Interviewer: The target is the Corynebacterium extradiol ring-cleavage dioxygenase LigAB LigA subunit domain-containing protein: MQAVLDKTFVDRMKADLALVAQFYDNPAATLEEAGVSEEFARAILHRDGNALLAMGWNAEEMNVALSGGHTSSPFHCGS

The starting antibody Fv, numbered sequentially along each chain, is: VH: EVQLVESGGGLVQPGGSLRLSCAASGFIFFLYAIHWVRQAPGKGLEWVGAIDYLLDDTNYADSVKGRFTISADTSKNTAYLQMNSLRAEDTAVYYCARLLKTISGSGLEYWGQGTLVTVSS VL: DIQMTQSPSSLSASVGDRVTITCRASQVINSQLAWYQQKPGKAPKLLIYAASTLASGVPSRFSGSGSGTDFTLTISSLQPEDFATYYCQQTFNYPWTFGQGTKVEIK

Designer: All the structures and effects here come from computed models of the binding interface, not from measurements.

Interviewer: What does VH L31I do to the strength of the complex?

Designer: It is predicted to weaken it. VH L31 rests against target E32, whereas the isoleucine mutant has no reliable pose. The two residues are the same size, but isoleucine branches closer to the backbone, so shape may matter here.

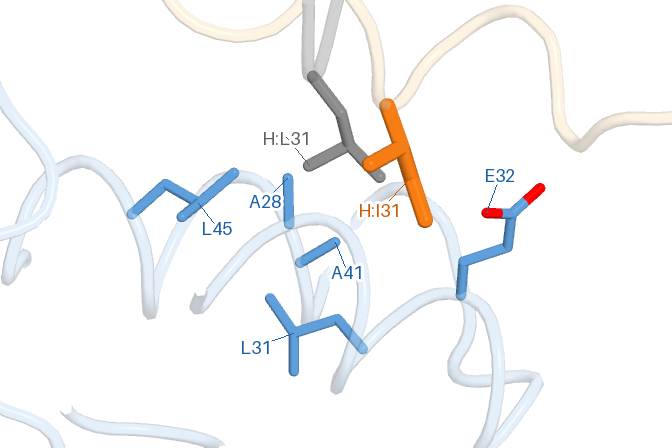
VH L31I near target A28, L31 and E32, with the old side chain gray, the new one orange and target residues blue. The close-ups each come from a single predicted structure, whose polar contacts are dashed; some don't hold up in repeat predictions, and the text doesn't count them.

Interviewer: Would VH Y32P bind the target any differently from the baseline?

Designer: Yes, far more weakly, the prediction says. The tyrosine lies against target A28 and E32 and hydrogen-bonds to E32. Proline offers neither an aromatic ring nor a hydrogen-bond donor, and it constrains the backbone. Any of these could explain why the mutant's placement is uncertain.

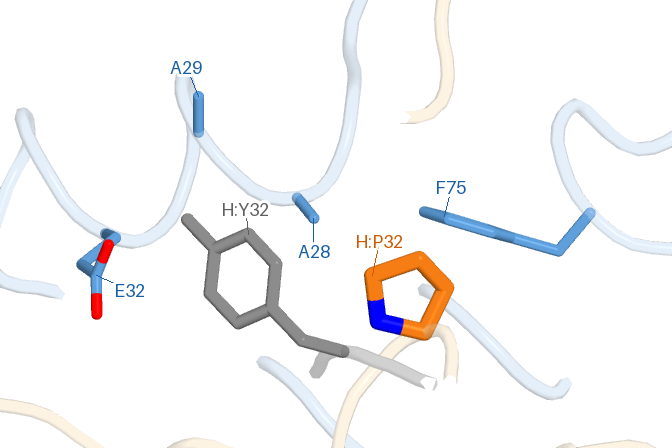
VH Y32P overlaid on the baseline pose, beside target A28, A29 and E32.

Interviewer: What are VH Y53D and L55K together likely to do to binding?

Designer: Likely diminish it. In the baseline, VH Y53 has no consistent contact and L55 only grazes target H76. The mutant puts two charges into CDR-H2 and yields no trustworthy pose. Those sparse contacts don't explain the loss, and I can't separate the two mutations.

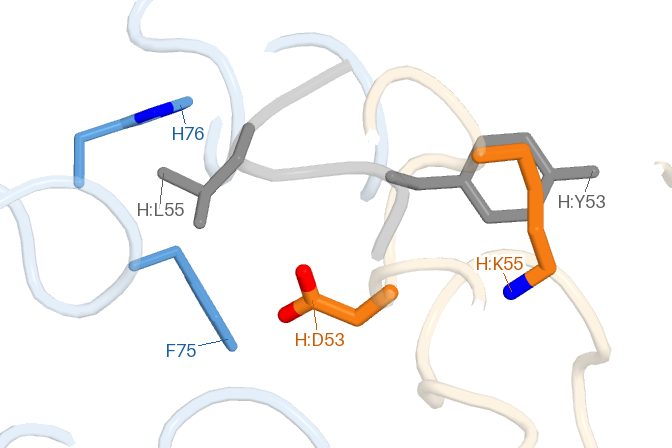
VH Y53D and L55K superimposed on the baseline pose, with target F75 and H76.

Interviewer: Is VH F30K harmful or helpful to the complex?

Designer: Harmful, in the model. The phenylalanine sits against target E38 and A41. Lysine could in principle pair with that glutamate, but no dependable pose emerges. I infer that the ring's broad surface is worth more than a complementary charge.

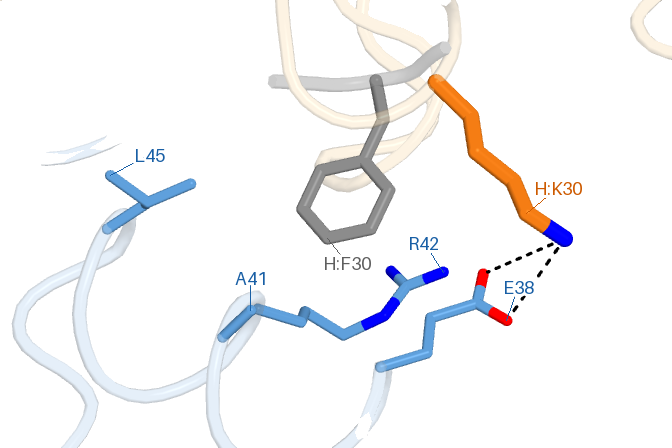
VH F30K beside target E38, A41, R42 and L45.

Interviewer: Would VH L31W make the binder better?

Designer: Probably not; it looks worse. Tryptophan is much bulkier than the leucine that leans on target E32, and the mutant cannot be placed with confidence. Together with the isoleucine result, that suggests being hydrophobic is not enough at this position.

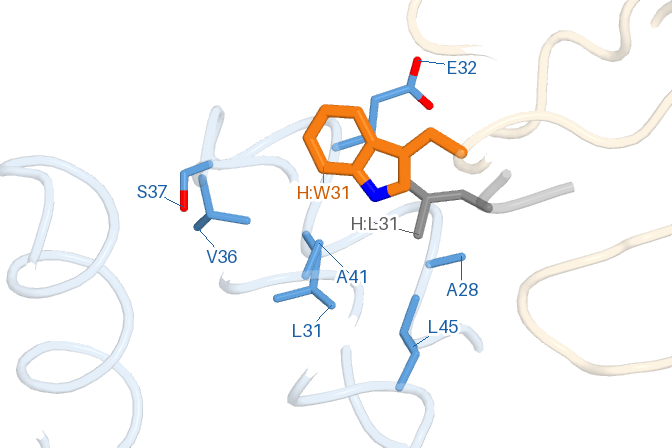
VH L31W among target L31, E32, V36 and A41.

Interviewer: What does VH Y32I do to the complex?

Designer: It weakens it greatly in the prediction, leaving the pose unresolved. Isoleucine is less restrictive to the backbone than proline, yet it also fares badly. Both lack the ring that covers target A28 and E32 and the hydroxyl that can bond to E32, which points to the tyrosine itself.

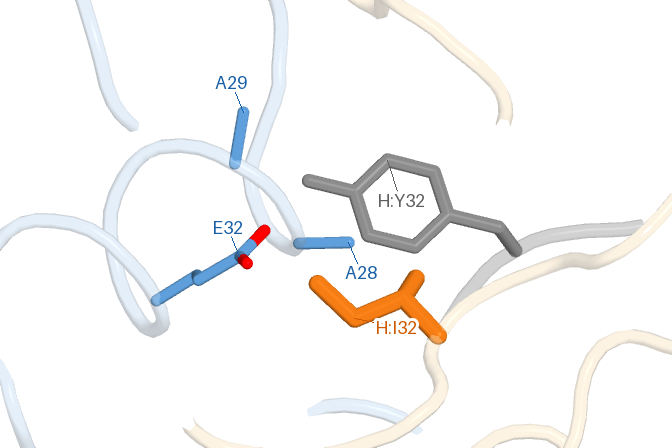
VH Y32I next to target A28, A29 and E32.

Interviewer: Would VH L31K bind any differently from the baseline?

Designer: Yes, it is expected to bind much more weakly. Target E32, the leucine's partner, is acidic, but the lysine mutant finds no convincing pose. Leucine's particular nonpolar shape seems to suit this spot, perhaps because it can lie along the glutamate's carbon chain.

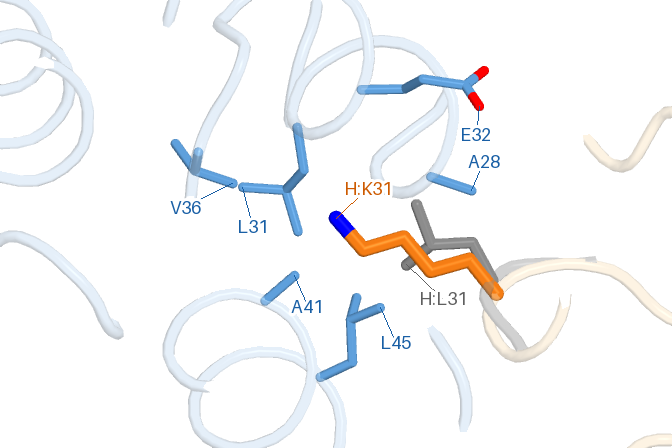
VH L31K laid over the baseline pose, near target L31, E32 and V36.

Interviewer: What's VH D52N likely to do to binding?

Designer: Likely enhance it, and this mutant becomes the baseline. Neither residue touches the target consistently, so the effect appears indirect. The pose shifts, and in the new arrangement VH L54 and L55 lie against the target around L45. Removing a negative charge while keeping nearly the same shape may let CDR-H2 settle differently.

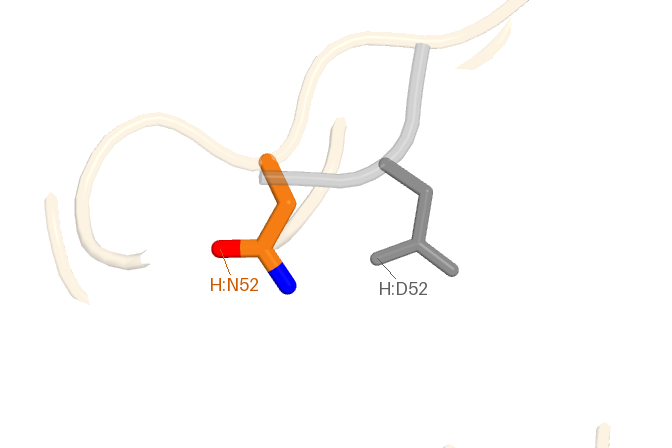
VH D52N, with no target residue near enough to show.

Interviewer: Is VH L54W harmful or helpful?

Designer: Very harmful, by the prediction. The leucine nestles against target R42 and L45, while its backbone hydrogen-bonds to R42 and H46. With tryptophan there is no reliable pose. The larger ring plausibly crowds that helix and keeps the backbone from approaching closely enough to bond.

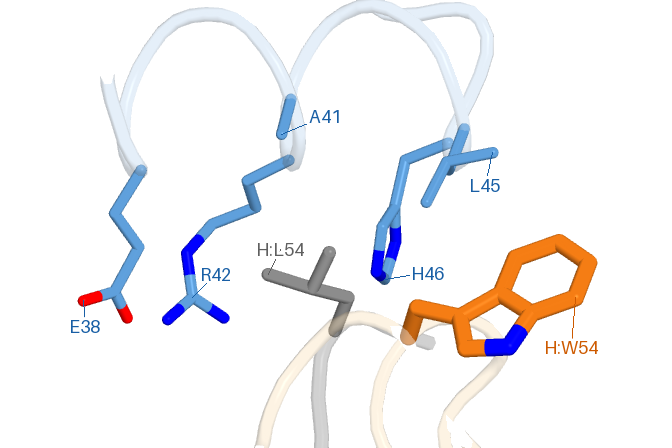
VH L54W against target R42, L45 and H46.

Interviewer: Would VH F30E with K101Q make the binder better?

Designer: Probably not; it looks far worse, with no clear placement on the target. VH F30 rests on target E38, so glutamate would replace a ring with a like charge. VH K101 only brushes target D25 and N26. Repulsion at position 30 is plausible, but this pair alone can't assign the blame.

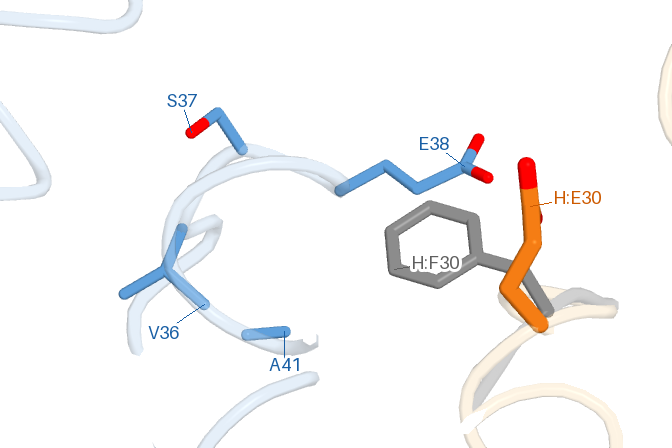
VH F30E mapped onto the baseline pose, near target S37, E38 and A41.

Interviewer: What does VH K101Q alone do to the strength of the complex?

Designer: Nothing notable in the model, so the baseline keeps its lysine. Glutamine still skims target D25 and N26, and now S72 as well, while VH L55 picks up contact with target H46. The positive charge seems dispensable, which makes F30E the likely cause of the double mutant's loss.

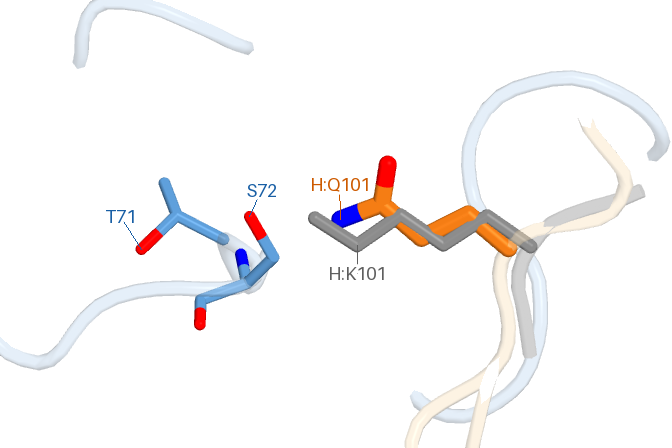
VH K101Q near target T71 and S72.

Interviewer: Would VH L55G bind any differently from the baseline?

Designer: Yes, more weakly, as predicted. VH L55 lies against target L45, a hydrophobic pairing of two leucines. Glycine removes the side chain and makes the loop more flexible, and the pose becomes uncertain. Either change could loosen the hold of CDR-H2.

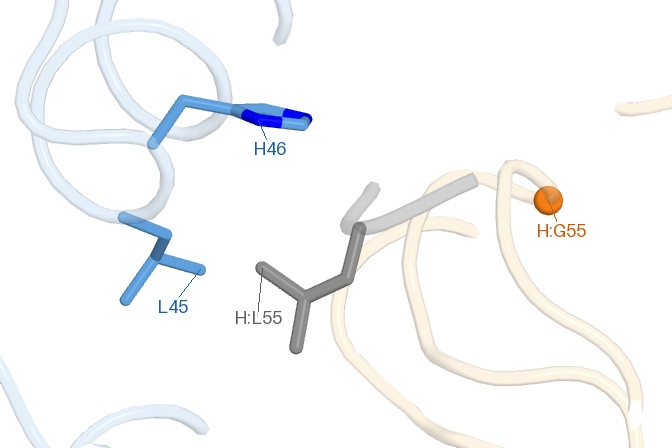
VH L55G superimposed on the baseline pose, with target L45 and H46.

Interviewer: What are VH I103R and VL T53I likely to do to binding?

Designer: Likely enhance it, and both carry forward into the baseline. VH I103 leans on target D25 and shares a backbone-to-backbone hydrogen bond with it. Arginine keeps that bond, and its long, polar-tipped side chain lies against target Y24 and hydrogen-bonds to it. VH L55 also gains contact with target H46. VL position 53 has no steady contact either way, so arginine is the more visible explanation, though neither mutation is tested alone.

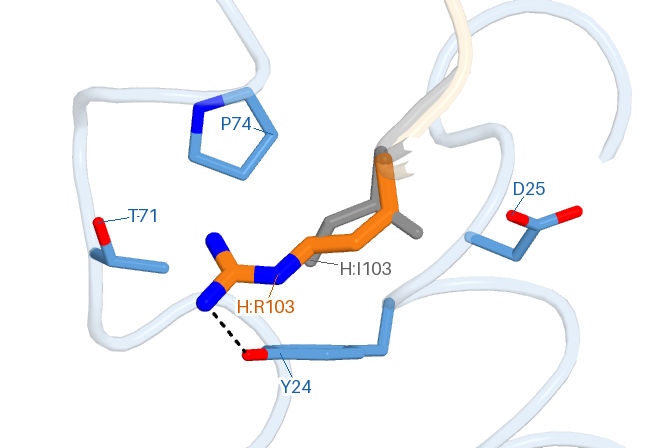
VH I103R with target Y24, D25, T71 and P74.

Interviewer: Is the pair VH L99R and L100D harmful or helpful?

Designer: Strongly harmful, according to the model, which cannot place the mutant reliably. VH L99 has no regular target contact and L100 only just reaches target N26, so lost contacts explain little. Replacing two hydrophobic residues with charges might disturb the shape of CDR-H3, but their separate effects are unknown.

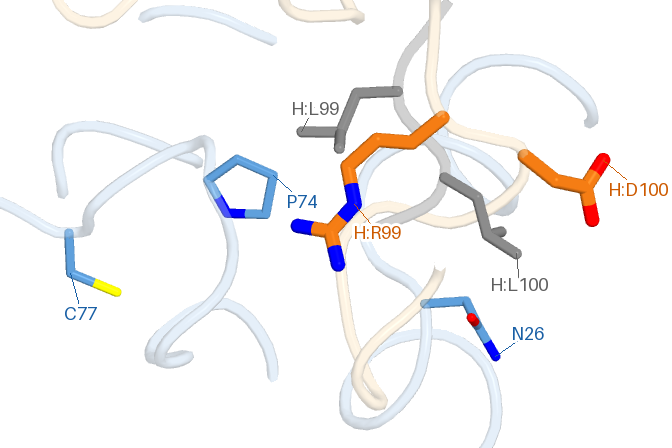
VH L99R and L100D near target N26, P74 and C77.

Interviewer: Would VH T58I make the binder better?

Designer: Probably not; it looks unchanged, and the threonine stays. Neither side chain engages the target consistently, so trading a hydroxyl for more hydrocarbon has no obvious partner to act on.

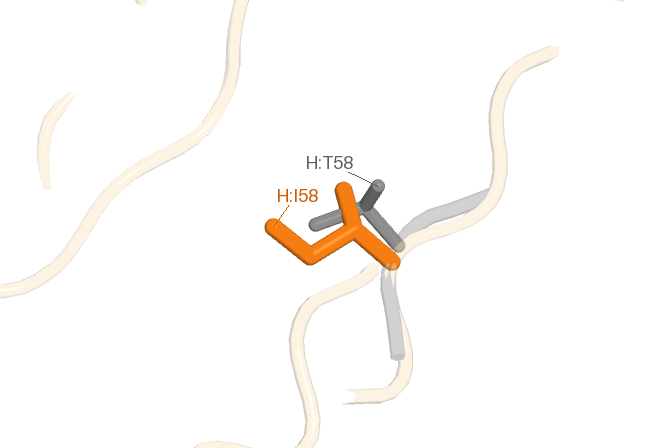
VH T58I, with no target residue within drawing range.

Interviewer: What does VH I28T do to the strength of the complex?

Designer: It strengthens it in the prediction, giving a new baseline. Isoleucine touches target E32 and bonds to it through the backbone. Threonine keeps both interactions and adds a side-chain hydrogen bond to E32. Its similar branched shape, now carrying a hydroxyl, seems well matched to a carboxylate. Elsewhere, VL Y94 comes to rest against target S79.

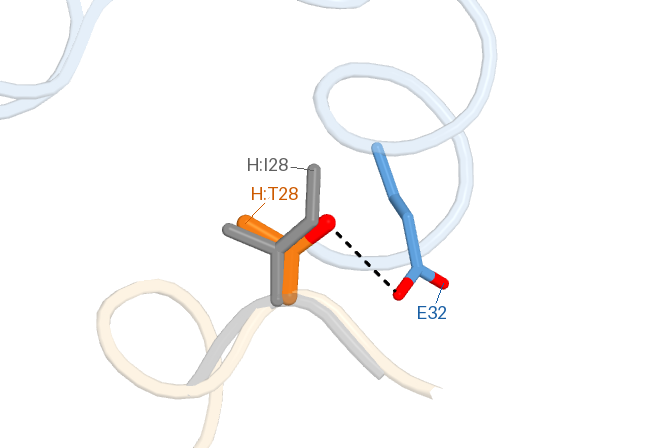
VH I28T beside target E32.

Interviewer: Would VH Y32L bind any differently from the baseline?

Designer: Yes, far more weakly by computation, and without a dependable pose. The tyrosine still covers target A28 and E32 and bonds to E32 in the baseline. Leucine, like proline and isoleucine, supplies neither ring nor hydroxyl, so these mutants can't tell us which feature matters more.

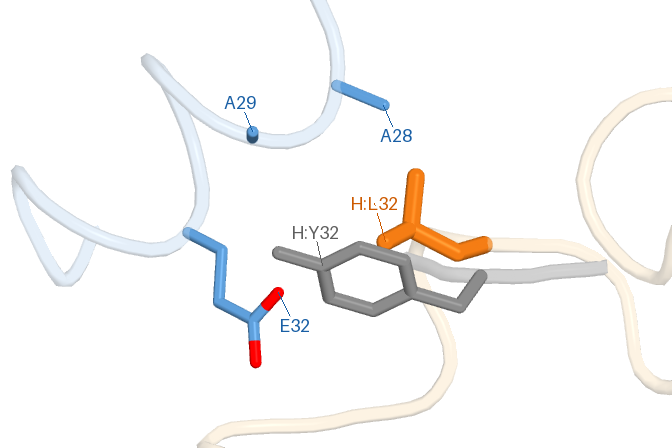
VH Y32L next to target A28, A29 and E32.

Interviewer: What's VL Y94M likely to do to binding?

Designer: Likely nothing, so the baseline stands. The tyrosine touches and hydrogen-bonds to target S79, while methionine makes no steady contact. S79 ends the target chain and may be mobile, which could be why losing it costs so little.

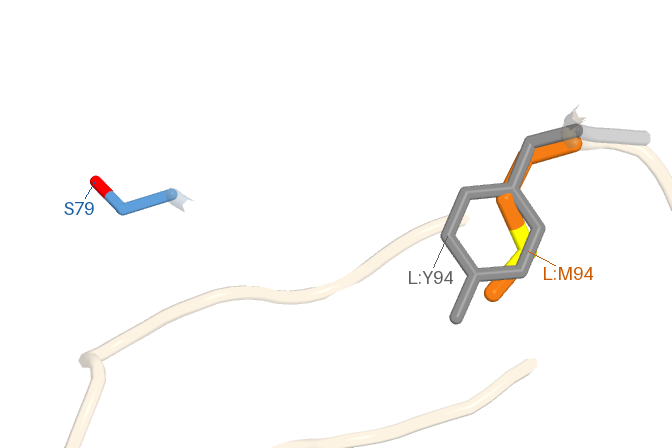
VL Y94M near target S79.

Interviewer: Which design comes out best overall?

Designer: The one carrying VH I28T, D52N and I103R with VL T53I. It is predicted to bind far better than the start, although confidence in its modelled interface is only moderate. Its sequence is: VH: EVQLVESGGGLVQPGGSLRLSCAASGFTFFLYAIHWVRQAPGKGLEWVGAINYLLDDTNYADSVKGRFTISADTSKNTAYLQMNSLRAEDTAVYYCARLLKTRSGSGLEYWGQGTLVTVSS VL: DIQMTQSPSSLSASVGDRVTITCRASQVINSQLAWYQQKPGKAPKLLIYAASILASGVPSRFSGSGSGTDFTLTISSLQPEDFATYYCQQTFNYPWTFGQGTKVEIK

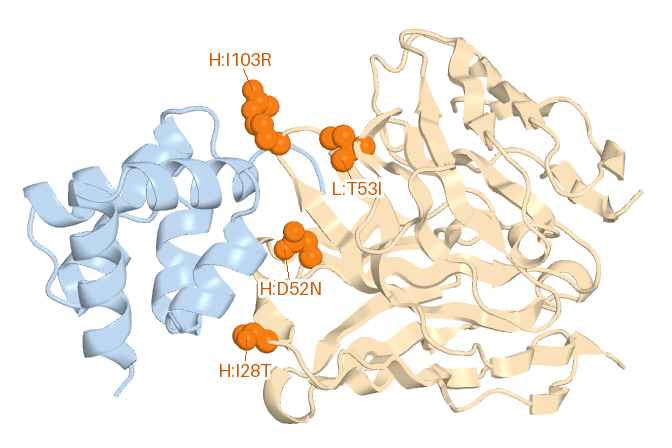
The whole final complex, with the target pale blue, the binder pale orange and side chains that differ from the start as orange spheres.

Interviewer: What does this target want from a binder?

Designer: The predictions favor an interface carried mostly by VH. Around target E32, they favor threonine at VH 28 and tyrosine at VH 32 for hydrogen bonds, with leucine at VH 31 packing on target L31 and E32. Beside these, the ring of VH F30 covers target S37 and E38.

Along the target helix from E38 to H46, they favor leucines at VH 54 and 55, with the backbone of 54 close enough to bond, and neutral asparagine over aspartate at VH 52. In the final model, VH Y53 also hydrogen-bonds to target E38 and VH D56 forms a salt bridge with target R42, though neither is tested alone. In CDR-H3, VH 103 holds the backbone of target D25, and arginine there reaches target Y24, with the caveat that its gain comes alongside VL T53I.

The predictions argue against aliphatic replacements for VH Y32, charges at VH 30, lysine or isoleucine at VH 31, tryptophan at VH 31 or 54, and glycine at VH 55. The paired charged substitutions at VH 53 and 55 and at VH 99 and 100 also fare poorly, while VH 58, VH 101 and VL 94 each tolerate the one replacement tried. Beside this target's glutamates, well-fitted packing and hydroxyl groups are favored over simply adding a lysine.